This site on an ABM domain-containing protein from the Terrabacteria group poses a problem of mixed chemistry. Its helices and neighbouring strands and loops set acidic and basic side chains among methionine, alanine and aromatic rings. A binder has to cover the greasy parts without stranding a charge that would be happier in water.

The target sequence: MYGTVARIRPKPGQEKAIVALQEEWSKTRKPKAKGAIAGYLYKLDKKPDEMVLVAVFQDKKTYMANADDPEQDRWYRRFRALLQADPVWEDGEVIAGG

The starting binder, a 118-residue nanobody: EVQLVESGGGLVQAGGSLRLSCAASGSISDFRLMRWYRQAPGKQRELVASIRILGTTEYVDSVKGRFTISRDNAENTLYLQMNSLKPEDTAVYYCWDKLLRGRYPEYWGQGTQVTVSS

Backbone model:
């Protein structure tokens, strides 16, 4: 399994919009994103202006293919418009889990 | 920020070949789309070829079978192999690069002239 743990900083007042975009991704994009396993959006208790996006795919190939998909790029443009800065992407292999 | 520098253009007779290069420098990512465009005098800039991050390629019909887009990720260089050149291929050729997963900056090279004589 392969994926990312990404730190993001929403624009003030955009928290609900970001949650809605993540829910839309889960309903409309995930069924079409081959190899998509899980996606989570965390609101951090001690950093209320930050969130963490977790995405897990079957392998690196399917993870990269999702990033290359024009439908994913259109979704990402809407997502990025709600952020103060670029996400800090921490891509990696899942080496243990439950 | 990305800087793109094209090279490899020149004057060639019809039926000949050229290989264009586009060297990229700066903040380079594997998450990028790359293309070649061209612009003939008095005409609009047109797409020639594109390559996606997993290597899928697309070509405008007029160059299909004659031109090949490729890249070398280790050297951060995009290529266009142009075979069976025709006078109508005469144009300034531009490298184009779009970074994904960021603020969508698009970058253009300064262009390299290709002239095909009959």
């Amino acid at each position: 399994m392969y994926g990312t743990v990404a730190r993001i900083r929403p624009k003030p007042g955009q928290e609900k919009a970001i949650v809605a975009l993540q829910e839309e991704w889960s309903k409309t994009r995930k069924p079409k994103a081959k190899g998509a396993i899980a996606g989570y959006l965390y609101k951090l208790d001690k950093k209320p202006d930050e969130m963490v996006l977790v995405a897990v795919f079957q392998d690196k190939k399917t993870y990269m293919a999702n990033a290359d998909d024009p439908e994913q790029d259109r979704w990402y443009r809407r997502f990025r418009a709600l952020l103060q800065a670029d996400p800090v992407w921490e891509d990696g292999e899942v080496i243990a889990g439950g | 920020e990305v800087q793109l520098v094209e090279s490899g253009g020149g004057l060639v007779q019809a039926g000949g070949s050229l290989r264009l290069s586009c060297a990229a420098s700066g903040s380079i990512s594997d998450f990028r789309l790359m293309r070649w465009y061209r612009q003939a005098p008095g005409k609009q800039r047109e797409l020639v070829a594109s390559i996606r991050i997993l290597g899928t390629t697309e070509y405008v019909d007029s160059v299909k079978g004659r031109f090949t887009i490729s890249r070398d990720n280790a050297e951060n260089t995009l290529y266009l192999q142009m075979n069976s050149l025709k006078p109508e291929d005469t144009a300034v050729y531009y490298c184009w690069d779009k970074l994904l997963r960021g603020r969508y900056p698009e970058y253009w090279g300064q262009g390299t002239q290709v002239t095909v004589s009959s």

Every structure here is computed, and every binding outcome is a prediction rather than a measurement. Numbering runs sequentially along each chain, without an antibody scheme. Each mutant alters the nanobody and is compared with the running best, initially the starting design.

## K98N/R101M

Q: In CDR3, Lys98 forms a salt bridge with target Asp73. Arg101 forms one with target Asp91, hydrogen-bonds to Tyr63 and, through backbone, to Tyr76 and Trp89, and rests against Trp89. What would you expect K98N/R101M to do to binding?

A: Probably weaken it a lot. The mutant has no reliable modelled pose and is dropped. Neither replacement can form a salt bridge, a plausible cause, though their effects can't be separated.

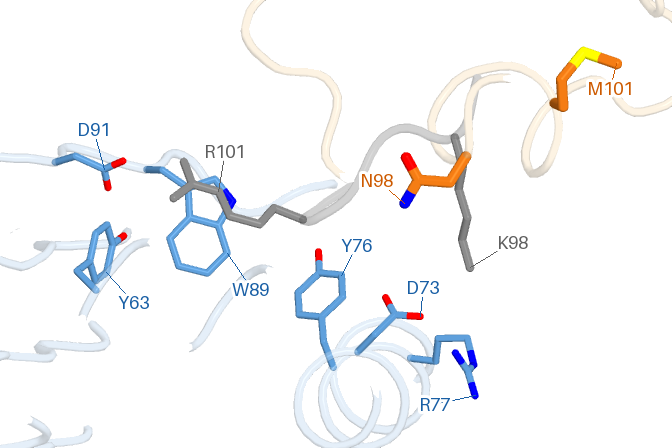
R101M and K98N, laid onto the earlier design's pose near target Asp73, Trp89 and Asp91, with old side chains gray, new ones orange and target residues blue. Each close-up shows one of several predicted models, with close polar atoms joined by dashes; some don't hold up in repeat predictions, and the text doesn't count them.

## R52K/L100P

Q: CDR2's Arg52 pairs with target Asp68 and hydrogen-bonds to its backbone, while CDR3's Leu100 grazes target Ala67 and Asp73. What's the likely effect of R52K/L100P?

A: Likely a loss in binding, so neither is kept. The placement is too uncertain to read contacts. Lysine preserves the charge, whereas proline removes a backbone NH and restricts the loop, making it the likelier suspect.

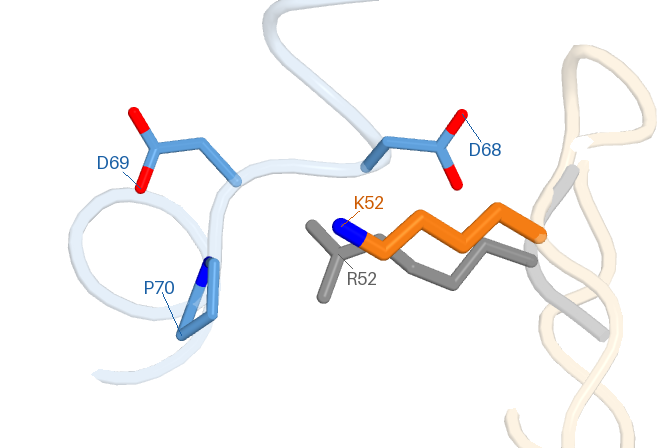
R52K beside target Asp68, Asp69 and Pro70.

## L54M/R101T

Q: CDR2's Leu54 lies against target Met64 and Ala65, and Arg101 reaches target Tyr63, Trp89 and Asp91. Is L54M/R101T worse at binding than the running best?

A: Yes, it is predicted to be far worse, with no dependable pose. Methionine stays hydrophobic, but threonine has neither arginine's reach nor its charge, which may be the greater cost.

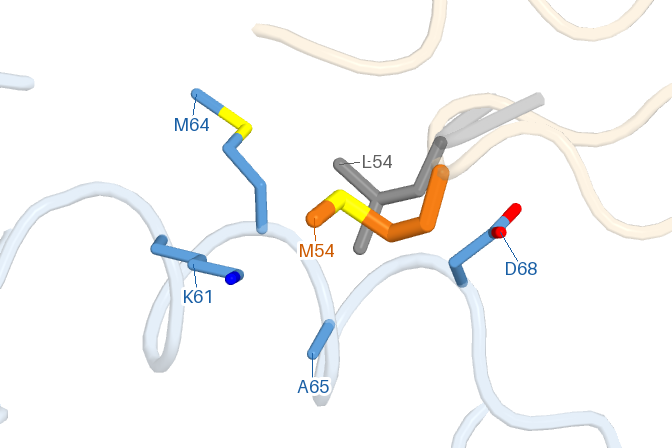
L54M near target Lys61, Met64, Ala65 and Asp68.

## I53W/L100W

Q: CDR2's Ile53 nestles against target Met64, Ala67 and Asp68, with a backbone hydrogen bond to Asp68. Leu100 only brushes the target. What does I53W/L100W do to predicted binding?

A: Decline, and a steep one. No convincing complex emerges. Tryptophan may be too bulky for the space isoleucine fills, although the second ring could also interfere.

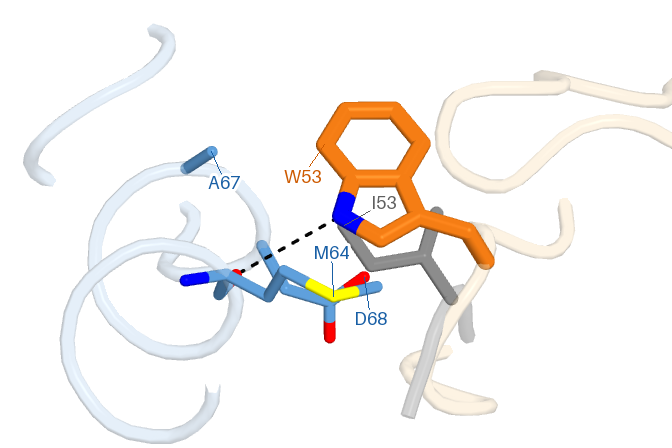
I53W beside target Met64, Ala67 and Asp68.

## D30Q/Y104V

Q: CDR1's Asp30 skims target Met64, and CDR3's Tyr104 leans on target Arg77. Is D30Q/Y104V an upgrade?

A: No, it's predicted to be a sideways move, and the starting design stays. Gln30 still skims Met64, while Val104 makes only glancing contact with Arg77. The tyrosine ring seems dispensable.

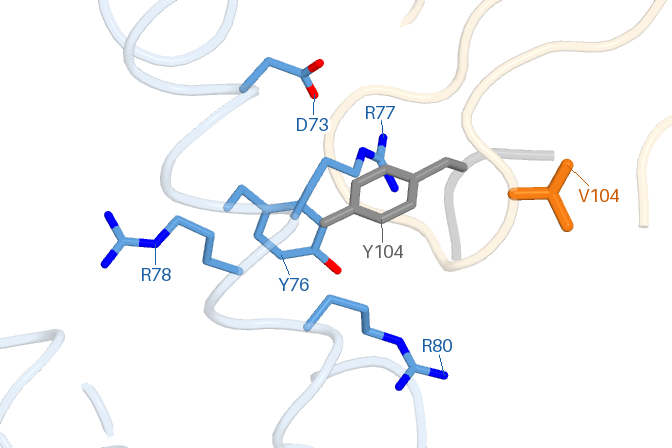
Y104V near target Asp73, Tyr76, Arg77 and Arg80.

## I28V/F31Y/R103S/P105R

Q: CDR1's Phe31 covers target Met64 and Ala67. CDR3's Arg103 makes a backbone hydrogen bond to target Asp86 but sits near the positive Arg80. The binder's Ile28 and Pro105 have no lasting contacts. Quick check on I28V/F31Y/R103S/P105R: gain, loss or wash?

A: A predicted gain, and all four enter the running best. Tyr31 adds contact with target Tyr63, Ser103 keeps the backbone bond without the like-charge encounter, and Arg101 now also presses against target Tyr76. Val28 and Arg105 make no steady contact. Broader packing and less repulsion could both help, but neither is isolated.

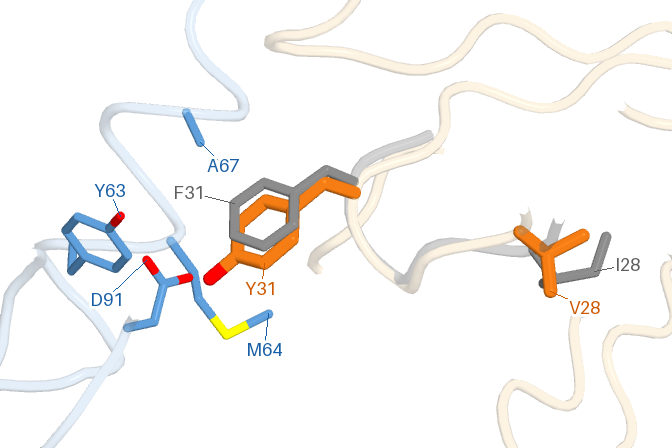
F31Y and I28V, with target Tyr63, Met64, Ala67 and Asp91.

## I53Y/R101K

Q: Ile53 fits against target Met64, Ala67 and Asp68, while Arg101 links target Tyr63, Tyr76, Trp89 and Asp91. How would you expect I53Y/R101K to affect binding?

A: Probably weaken it greatly, with no trustworthy pose. Lysine keeps the charge but lacks the flat guanidinium group that can lie on a ring while donating hydrogen bonds. Tyrosine may also crowd position 53.

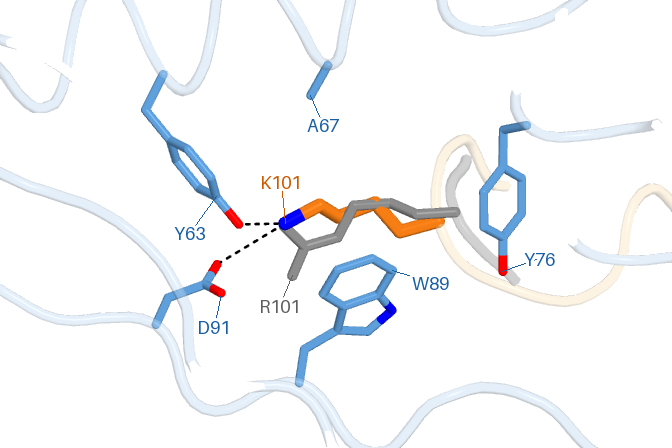
R101K among target Tyr63, Tyr76, Trp89 and Asp91.

## M34Q/Y104G

Q: CDR1's Met34 makes no regular target contact, and Tyr104 now rests on target Tyr76 and Arg77. What's the likely effect of M34Q/Y104G?

A: Likely a gain in binding, and both are carried forward. Gln34 has no steady contact either, Gly104 just grazes Arg77, and Arg101 stops packing against target Tyr76. The contacts don't explain the gain. Glycine might let CDR3 bend more comfortably.

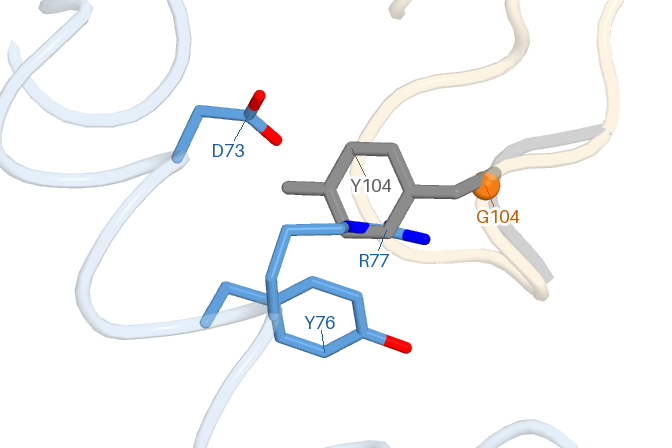
Y104G near target Asp73, Tyr76 and Arg77.

## G102W/G104Q

Q: CDR3's Gly102 makes backbone hydrogen bonds to target Tyr76 and Arg77, and Gly104 lightly meets Arg77. Does G102W/G104Q bind worse than the running best?

A: Yes, it's predicted to be worse, so the glycines stay. Trp102 loses the bond to Arg77 but touches target Asp86 and Trp89. Gln104 hydrogen-bonds to target Asp73 and Arg77 and lies against Tyr76, as Arg101 does again. These added contacts don't account for a loss, which may reflect loop strain.

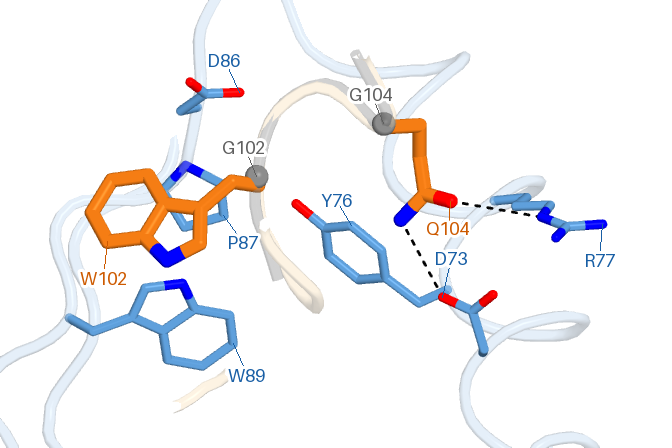
G102W and G104Q, with target Asp73, Tyr76, Arg77, Asp86 and Trp89.

## R52K/K98Y

Q: Arg52 pairs with target Asp68 and touches Pro70. Lys98 pairs with target Asp73, close to the positive Arg77. What does R52K/K98Y do to predicted binding?

A: Improvement, and both join the running best. Lys52 loses the salt bridge but touches Asp68 and retains the hydrogen bond to its backbone. Tyr98 hydrogen-bonds to Asp73 and sits against it, as Leu100 now does. Tyrosine may suit this spot by engaging the acid without repelling Arg77. Evidently R52K can be tolerated, adding to the suspicion of the earlier L100P.

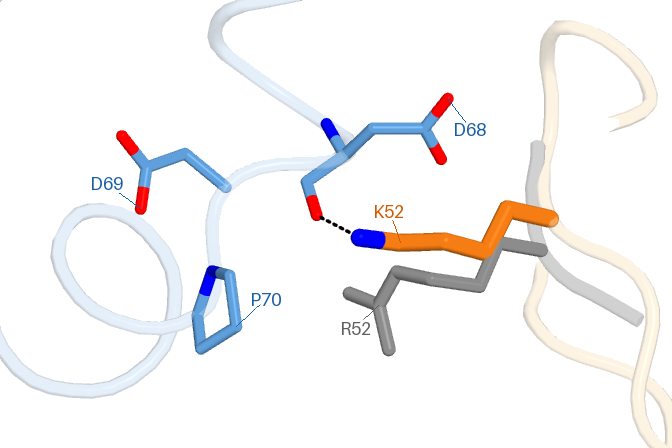
R52K with target Asp68, Asp69 and Pro70.

## Y31A/L54I

Q: Tyr31 spans target Tyr63, Met64 and Ala67. Leu54 covers target Met64 and Ala65, with a backbone hydrogen bond to Asp68. Is Y31A/L54I an upgrade?

A: No, it's a predicted downgrade. Ile54 preserves leucine's contacts, but Ala31 loses steady touch with the target, and Lys52 loses its bond to the Asp68 backbone. The missing ring is the likeliest cause.

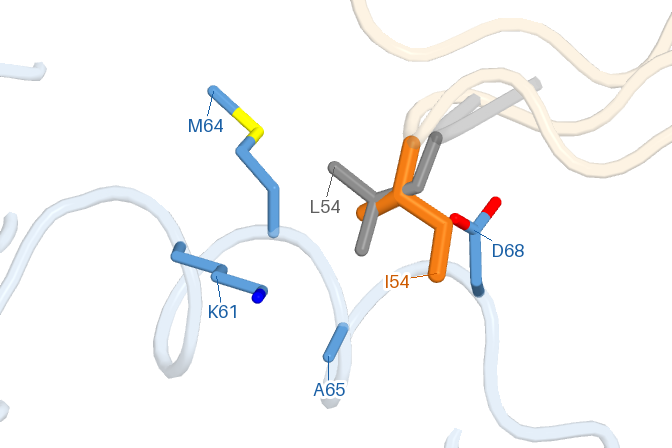
L54I near target Lys61, Met64, Ala65 and Asp68.

## Y31F/L54E

Q: Tyr31 and Leu54 share target Met64, with Leu54 also meeting Ala65 and Asp68. Quick check on Y31F/L54E: gain, loss or wash?

A: A predicted loss. Phe31 keeps tyrosine's contacts. Glu54 retains the backbone bond but gives up the hydrophobic packing and brings negative charge near Asp68, which probably explains the result. Lys52 again loses its hydrogen bond.

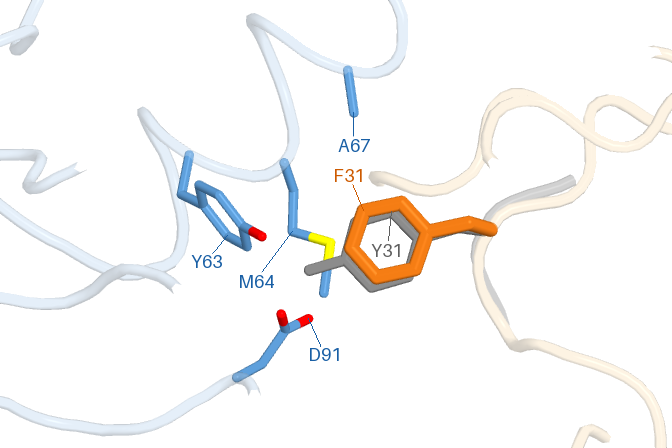
Y31F beside target Tyr63, Met64, Ala67 and Asp91.

## Y31E/K52Y/I53G/R101K

Q: Tyr31 and Ile53 cover target Met64 and Ala67, Lys52 bonds to the backbone of target Asp68, and Arg101 pairs with target Asp91. What would you expect from Y31E/K52Y/I53G/R101K?

A: Probably much weaker binding, and the pose is unresolved. Glutamate and glycine strip away hydrophobic surface while both basic residues change, so no single mutation can be blamed.

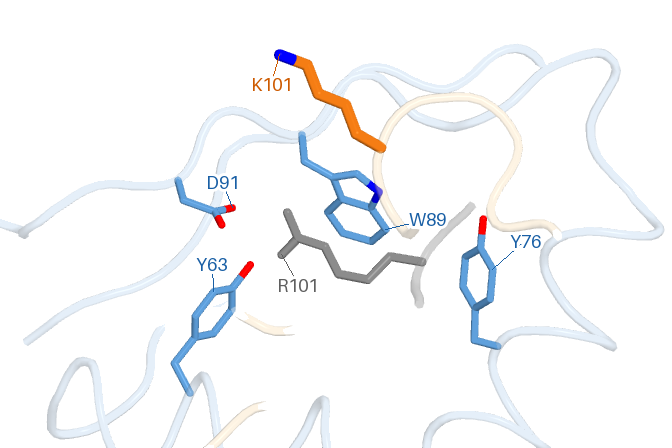
R101K, laid onto the earlier design's pose, with target Tyr63, Tyr76, Trp89 and Asp91.

## Y31L/L54G/L100F/S103T

Q: Tyr31 and Leu54 touch target Met64, Leu100 rests against target Asp73, and Ser103 makes a backbone bond to target Asp86. What's the likely effect of Y31L/L54G/L100F/S103T?

A: Likely a large loss, with no credible placement. Shrinking both side chains at Met64 could undo the packing there, though the CDR3 mutations may contribute.

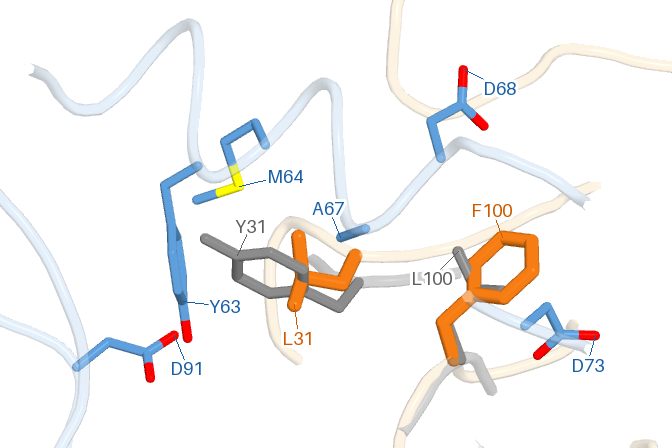
Y31L and L100F, with target Tyr63, Met64, Ala67 and Asp73.

## I53M/Y98D

Q: Ile53 sits against target Met64, Ala67 and Asp68, and Tyr98 hydrogen-bonds to target Asp73. Is I53M/Y98D worse than the running best?

A: Yes, far worse by prediction, and without a settled pose. Aspartate would face another acid in Asp73, and flexible methionine may fit less snugly than branched isoleucine.

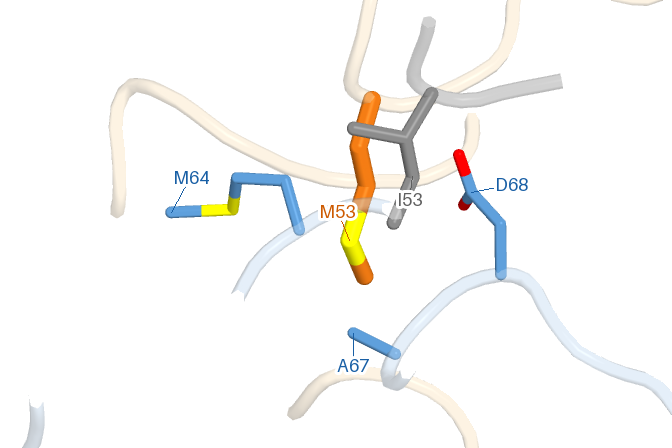
I53M near target Met64, Ala67 and Asp68.

## I53R/L54F

Q: Ile53 and Leu54 together cover target Met64, Ala65 and Ala67, and both make backbone bonds to Asp68. What does I53R/L54F do to predicted binding?

A: Decline, a large one. Arg53 touches only Met64. Phe54 keeps Met64 and Ala65 and adds target Lys61, and Tyr31 gains a hydrogen bond to target Asp91. But positions 52, 53 and 54 all lose their hydrogen bonds to Asp68, suggesting that the larger side chains displace CDR2.

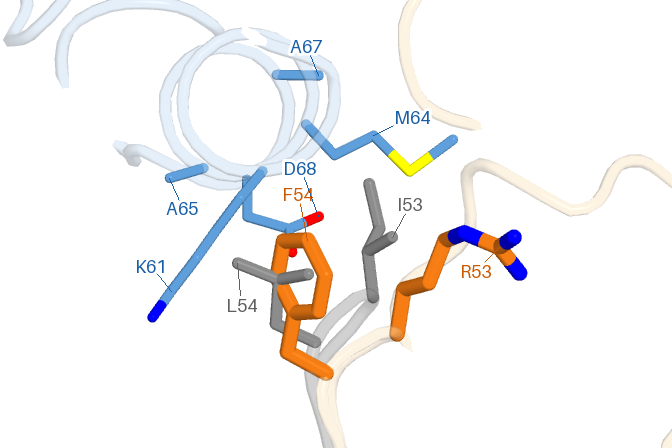
L54F and I53R, with target Lys61, Met64, Ala65, Ala67 and Asp68.

## Y31L/S103R

Q: Tyr31 lies across target Tyr63, Met64 and Ala67, and Ser103 makes a backbone bond to target Asp86. Is Y31L/S103R an upgrade?

A: No, it's a major predicted downgrade. Leu31 reaches only Met64, and Arg103 keeps the backbone bond but puts positive charge back beside target Arg80. Reduced packing and renewed repulsion probably both matter.

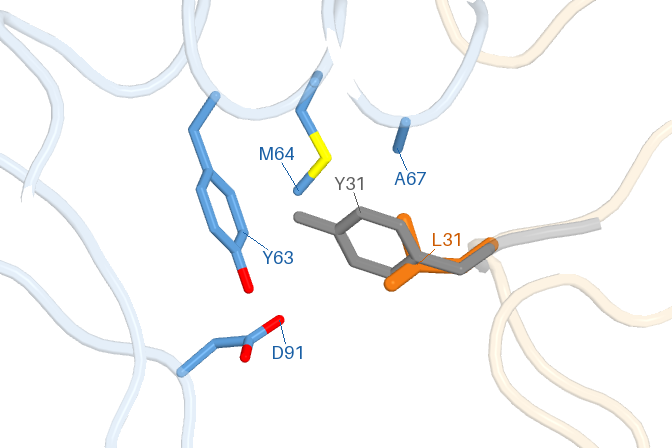
Y31L beside target Tyr63, Met64, Ala67 and Asp91.

## What this target wants

The best design overall carries I28V/F31Y/M34Q/R52K/K98Y/R103S/Y104G/P105R. It is predicted to bind far better than the start, with moderate confidence in the modelled interface.

Its sequence: EVQLVESGGGLVQAGGSLRLSCAASGSVSDYRLQRWYRQAPGKQRELVASIKILGTTEYVDSVKGRFTISRDNAENTLYLQMNSLKPEDTAVYYCWDYLLRGSGREYWGQGTQVTVSS

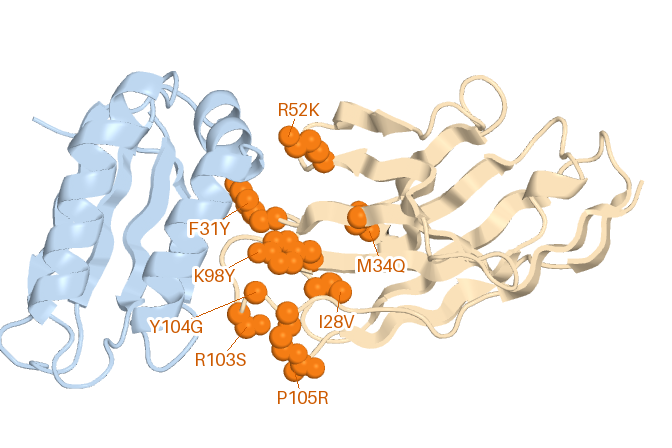
The whole final complex, with the target pale blue, the binder pale orange and side chains that differ from the start as orange spheres.

The predictions favor hydrophobic cover for target Tyr63, Met64, Ala65 and Ala67: an aromatic ring at binder position 31, isoleucine at 53 and leucine at 54. That arrangement lets CDR2, including Lys52, hydrogen-bond to target Asp68.

In CDR3, they favor Arg101 among target Tyr63, Tyr76, Trp89 and Asp91, and Tyr98 with Leu100 against target Asp73. Small residues at 102 to 104 are compatible with the backbone bonds to target Tyr76 and Asp86. Every mutant replacing Ile53 or Arg101 is predicted to be far worse, though mutations always come in groups, so individual preferences remain inferences.

The predictions argue against losing the ring at 31, adding bulk at 53 or 102, and placing like charges together: acids at binder positions 54 or 98 near target Asp68 or Asp73, or arginine at 103 beside target Arg80.